Designing a minibinder against a CIA30 family protein

The chemical problem at this site is to cover a small greasy patch while satisfying the charges around it. The target, a CIA30 family protein from the PVC group of bacteria, presents methionine, valine and phenylalanine side chains beside strands and loops rich in carboxylates and arginines. All structures and outcomes here come from computation, not experiment.

Target sequence: MRIYLVLALGMAAIGCATGKPLSSEESSPVRNRTLYQFTQKSGTLGWSIEDDVVMGGRSQGRLFINEAGNAVFSGRISLANDGGFSSVQADLPSIEVNNYQAVKLGLKGDGKRYQLRVDAQPDAYHSYACDFQTRGDWEVITIPFEDLQAIRHGDLLDLPNYPGQTLARLQILIGNTREETFQLEIDKIWLE

Starting binder sequence: MEPPMTLEEARRYYRHIRDTGQFDVEHALEILERMRRSLPENDEEFREYYERFKETLEELLRR

Folding the sequences together gives this model.
Amino acid sequence: MRIYLVLALGMAAIGCATGKPLSSEESSPVRNRTLYQFTQKSGTLGWSIEDDVVMGGRSQGRLFINEAGNAVFSGRISLANDGGFSSVQADLPSIEVNNYQAVKLGLKGDGKRYQLRVDAQPDAYHSYACDFQTRGDWEVITIPFEDLQAIRHGDLLDLPNYPGQTLARLQILIGNTREETFQLEIDKIWLE
Amino acid sequence: MEPPMTLEEARRYYRHIRDTGQFDVEHALEILERMRRSLPENDEEFREYYERFKETLEELLRR
């Protein structure tokens, strides 16, 4: 009999960023830095699937570019064999982000909940995470750095939120402790 | 014949367990043993991932 250590993203229950409307929408953004603008030419270069299969699960995620030039992260979540998640991730060359306050994602979801994770350094002891709900339509998700909570093995840590100094890794993850299919279409990821 | 685990494989296993804490116990223990057997063929960076993976797995198994 296998010992089941399930603690999917759902237990971390991070009620973080909502969709669009933060108080400062009327402000003219002075600083933007595009991290990823997906196109037919860029492909999904630099991004990889990381599924629960690595440690014995059976979820199946895919990442590809569609006809519109957008990245599509889609698949099926299985709870079998202590699994329950799929993710895509990209390493960055440890960039300085002191002049920004948020991660922005131009995306079209499916009404399901996803989680953004960031690492401040390569091979960090913990990541920072914030859940976001999608509407099933094109939207800009805004995740303030101050909403990114320290997390390790799916557990919130009693540590400060993401300090917003360096950025070394991005990850988008789905793990709602249910069997489901999912589709997230992403046009652009940037800092503001 | 199973080749020694590479540095990139060890890094991937560590990041996975760090990120999710989800694993099949028998599979995770087999990965840990494969990392251990691969230590002679690898450097100090690999040993660091082995130690981190081991520590993390032991922490999770105590729950």

The binder has 63 residues and three helices. Its Y13, H16, F23, H27, I31 and F53 gather around target M55. Helix 1 also pairs charges with target E50, D91, D119, D123 and R169, while the binder's C-terminal end follows the target loop from R152 to D155. Each design is made from the best one so far, the template, and compared with it.

1. Relative to the starting template, F53Q seems to strongly disfavor complex formation. The phenylalanine, in helix 3, rests against target M55, and the variant cannot be placed reliably. A polar amide is probably a poor substitute for a ring beside that thioether.

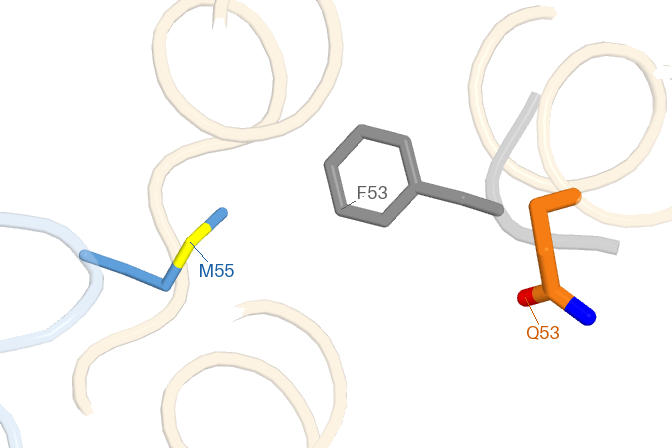
F53Q overlaid on the earlier pose near target M55, with the old side chain gray, the new one orange and target residues blue. Throughout, dashed lines are the polar contacts of just the one model drawn; the text counts only contacts that most of the models share.

2. Q22M is a large predicted regression. This loop glutamine only grazes target M55 and the stretch from D82 to F85, yet with methionine no convincing complex emerges. Such light contacts do not explain the loss.

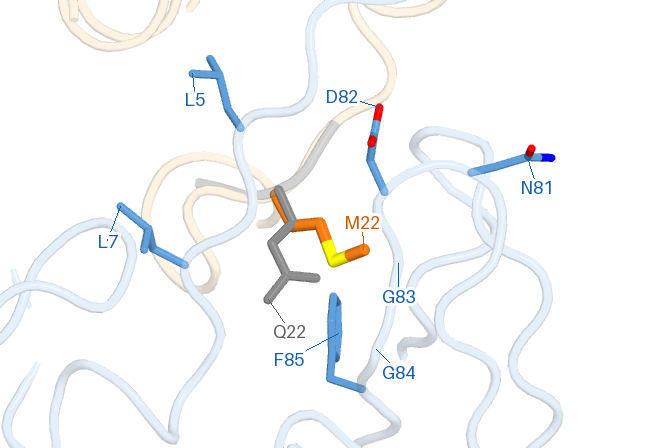
Q22M overlaid on the earlier pose, near target N81 to F85.

3. After D19R, Q22Y and L60E, the binder is expected to lose much affinity, and its position becomes uncertain. In the template, binder D19 forms a salt bridge with target R169, and L60 leans on target H153. An arginine facing R169 could well be repelled, but the three substitutions cannot be separated.

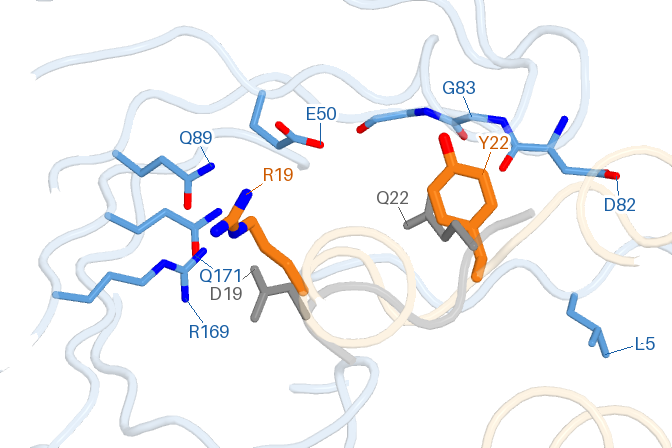
Q22Y and D19R overlaid on the earlier pose, with target E50, D82 to G84, R169 and Q171.

4. The computed verdict on T56S is strongly beneficial. In helix 3, serine keeps the threonine's hydrogen bond to target R152 and also touches and hydrogen-bonds to target H153. Elsewhere, binder Y14 and E55 gain hydrogen bonds to the target's A124 backbone and Y125, respectively. Removing the methyl group may let the helix settle closer. This design becomes the template.

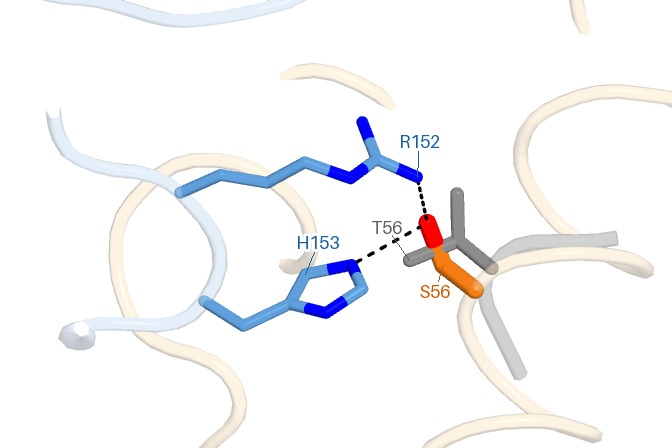
T56S beside target R152 and H153.

5. In predicted binding, the Y13L variant is severely impaired. The helix 1 tyrosine lies against target V54, and leucine yields no dependable arrangement. Hydrophobicity alone seems insufficient here; the ring's reach or flat shape may matter.

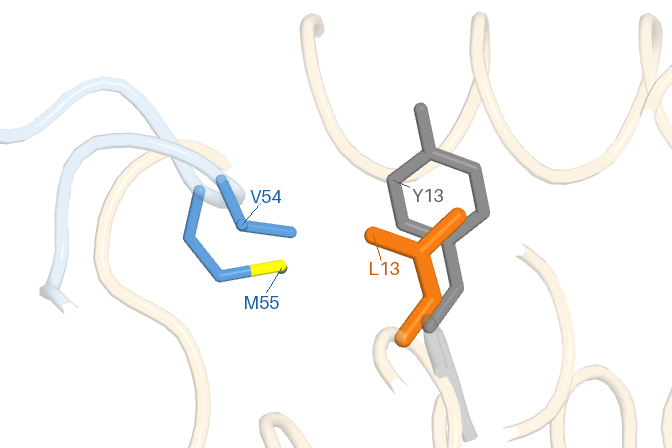
Y13L beside target V54 and M55.

6. F53Y is expected to lower affinity sharply. The tyrosine has no steady target contact, and binder F23 and I31 also lose their hold on target M55. A new salt bridge from binder E59 to target R152 does not compensate. Together with F53Q, this suggests that the cluster around M55 tolerates polar groups poorly at this position.

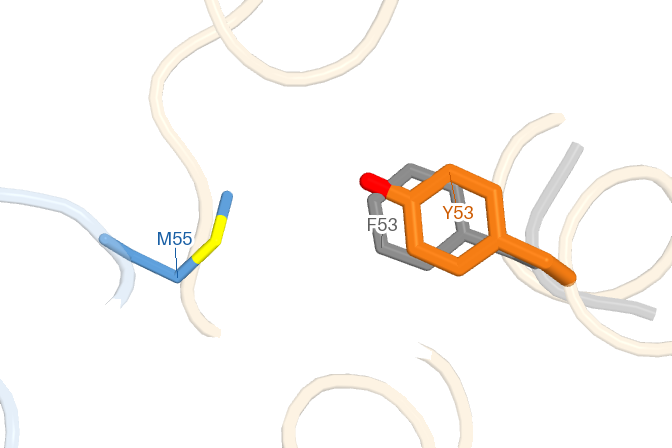
F53Y beside target M55.

7. Together, Y13I, G21V and R52K seem to weigh heavily against complex formation, leaving no trustworthy placement. In the template, binder Y13 touches target V54, G21 skims target H153, and R52 hydrogen-bonds to the backbone of target D123. Losing the ring again could be enough, but no substitution is isolated.

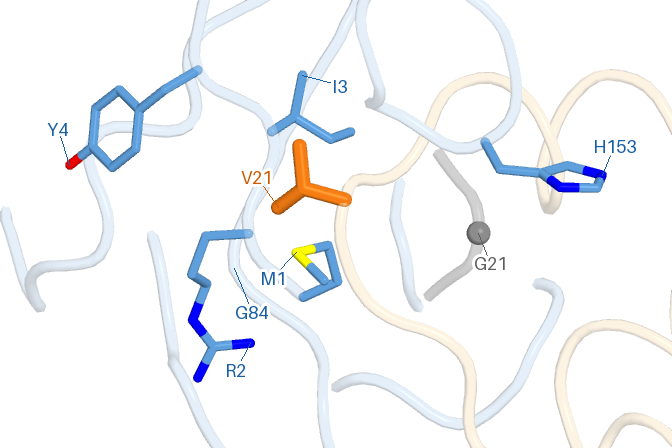
G21V overlaid on the earlier pose, with target M1 to Y4, G84 and H153.

8. R12Y marks a steep predicted decline from the template. The tyrosine, in helix 1, touches target E50 and V54 but gives up the arginine's salt bridge to E50. Binder D19 also ends up near that glutamate, like charge against like. Added nonpolar contact apparently cannot replace the charge pair.

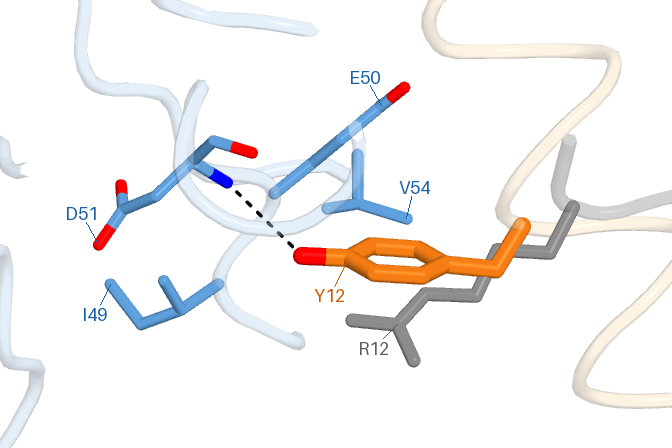
R12Y with target I49, E50, D51 and V54.

9. With H16E, the binder should show a large loss in computed affinity. The histidine nestles among target D52, V54, M55 and F85, whereas the glutamate variant finds no reliable fit. A carboxylate probably suits neither the greasy residues nor their acidic neighbors.

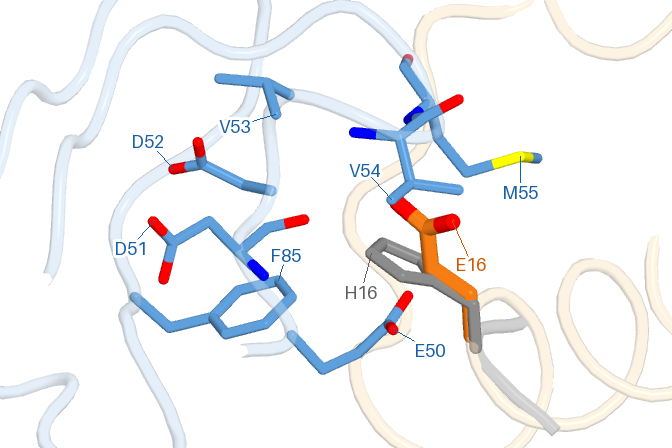
H16E overlaid on the earlier pose, with target E50 to M55 and F85.

10. H27Y is predicted to be detrimental, though more moderately. Histidine and tyrosine both lie against target M55 and G56 from helix 2, so the contacts leave the difference unexplained.

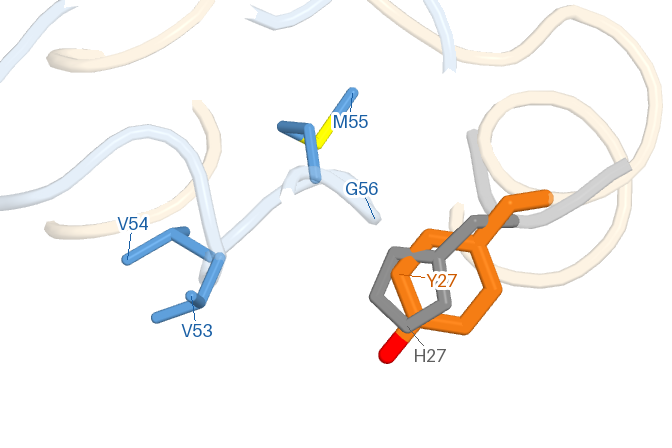
H27Y beside target V53 to G56.

11. Modelled binding of the R63Y variant is impaired. The terminal arginine pairs with target D155, while tyrosine makes no lasting contact, and binder E55 loses its hydrogen bond to target Y125. Either loss might contribute, as might an aromatic ring left without a partner.

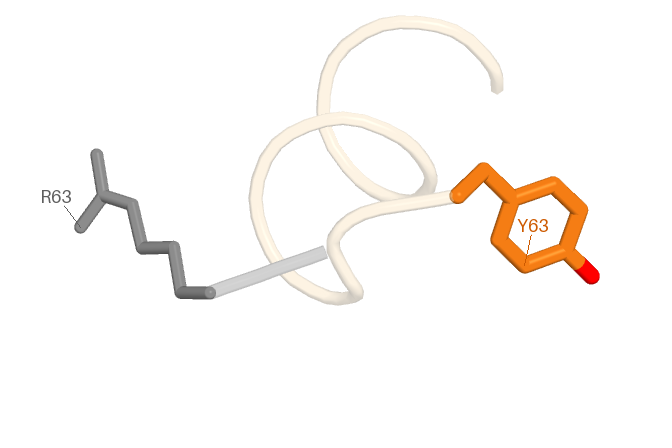
R63Y with the old binder overlaid on the new pose and no target residue close enough to draw.

12. T20Y, Q22M and D24N together are expected to raise affinity. Where binder T20 touches only target F85, tyrosine also reaches target E50 and L173 and hydrogen-bonds to S87 and Q171. Binder M22 gives up the glutamine's contact with F85, and N24 loses the backbone hydrogen bond to target M55. The tyrosine is conspicuous, but the gain belongs to the set. All three enter the template, including Q22M, which fared badly alone in the starting design.

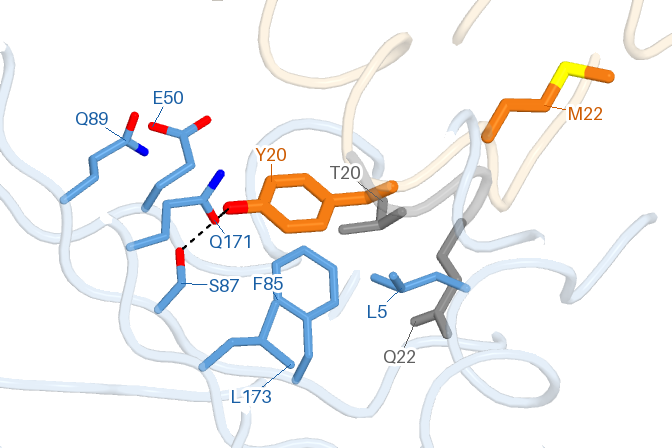
T20Y and Q22M with target E50, F85, S87, Q171 and L173.

13. Relative to this template, Y20S seems to leave complex formation about the same. Serine retains only the contact with target F85, while binder M22 now meets target G83 and G84 and binder R18 hydrogen-bonds to target S127. These may compensate, and the tyrosine's network appears dispensable. The template keeps Y20.

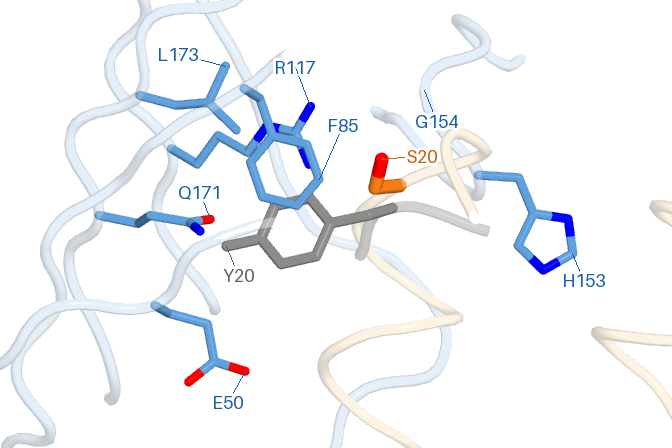
Y20S with target E50, F85, Q171 and L173.

14. Y14F is a predicted improvement on the template. Removing the hydroxyl in helix 1 trades a hydrogen bond to the backbone of target A124 for contact with target D123. Binder R52 now bonds to that A124 backbone, so the phenylalanine may make room for a better partner. Y14F is carried forward.

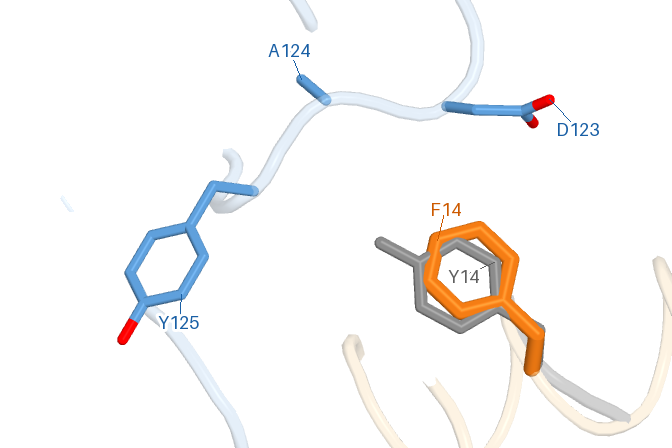
Y14F beside target D123, A124 and Y125.

15. After R12K, F14M and R18S, expected affinity is on a par with the template, which stays. Binder K12 preserves the salt bridge to target E50, and M14 still touches target D123. Binder S18 hydrogen-bonds to the backbone of target Y125, shedding both the arginine's salt bridge to target D119 and its closeness to target R169. Those effects may cancel, although only the combination is tested.

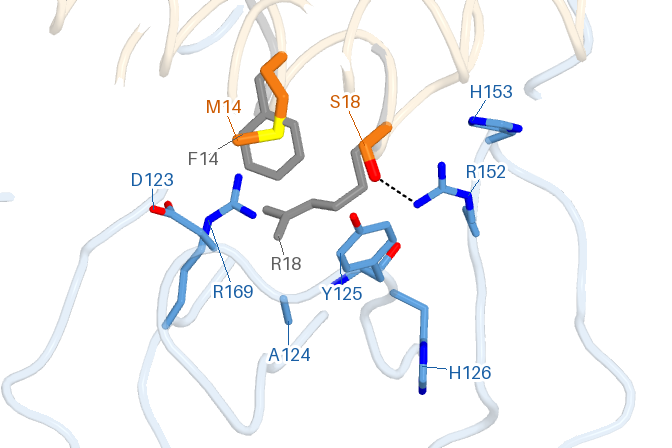
R18S and F14M with target D123 to H126, H153 and R169.

16. D19Q comes out as strongly detrimental in the prediction. Glutamine keeps the backbone's bonds to target R117 and G154 and hydrogen-bonds to target S127, R169 and Q171, but the salt bridge to R169 is gone. Binder Y20 and R52 also lose contacts. As the design containing D19R hinted, the negative charge seems to be what counts.

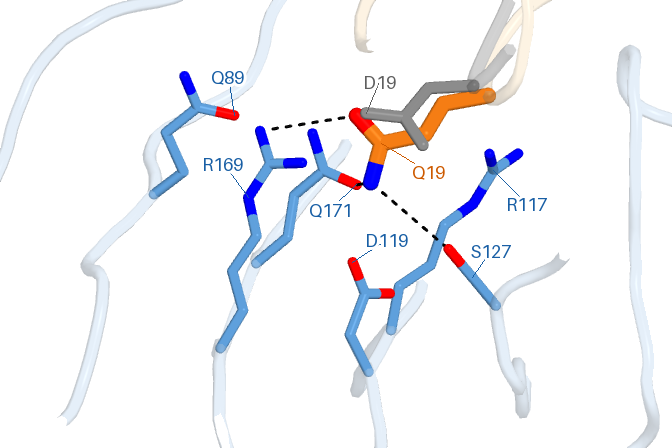
D19Q with target R117, S127, R169 and Q171.

17. In computed binding, the R63Q variant is essentially unchanged, and the template keeps its arginine. Glutamine merely brushes target D155, so the salt bridge appears expendable here. Its loss alone is therefore an unlikely explanation for R63Y, although the templates differ.

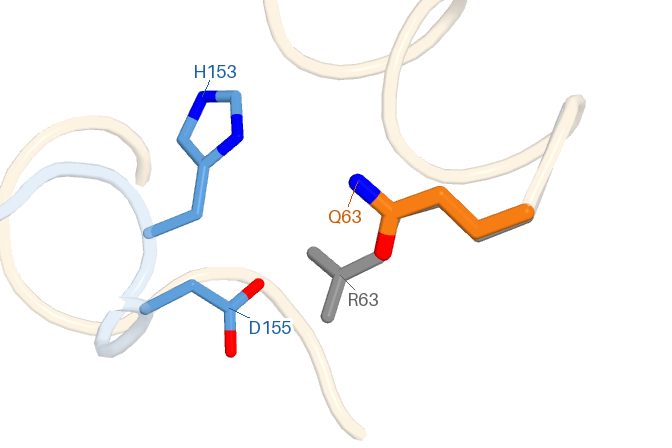
R63Q near target H153 and D155.

The best design is number 14, carrying Y14F, T20Y, Q22M, D24N and T56S. It is predicted to bind far better than the start, with a confidently modelled interface.

Final binder sequence: MEPPMTLEEARRYFRHIRDYGMFNVEHALEILERMRRSLPENDEEFREYYERFKESLEELLRR

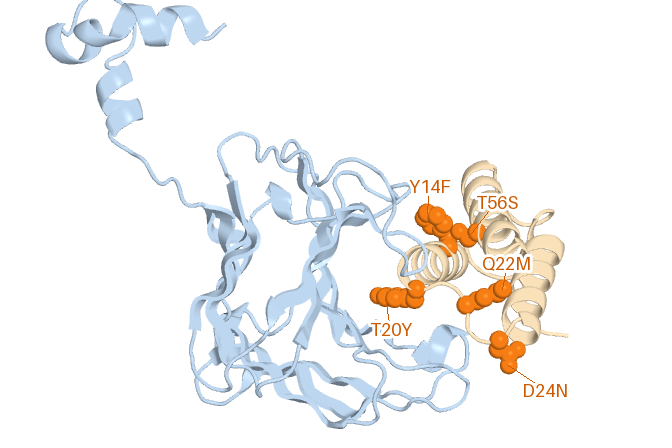
The final complex, target pale blue and binder pale orange, with side chains that differ from the start as orange spheres.

The predictions favor a binder that surrounds target V54 and M55 with rings: tyrosine at binder position 13, histidines at 16 and 27, and phenylalanine at 53. They also favor a positive side chain at 12 for target E50 and aspartate at 19 for target R169. Serine suits position 56 against target R152 and H153, and a nonpolar side chain suits 14 beside target D123. Positions 20 and 63 accept serine and glutamine, and 18 may be similarly forgiving, while methionine at 22 depends on its context. The models argue against polar groups at 53, an acid at 16, an aliphatic residue at 13, tyrosine at 12, 27 or 63, and trading the charge at 19 for neutral hydrogen bonds.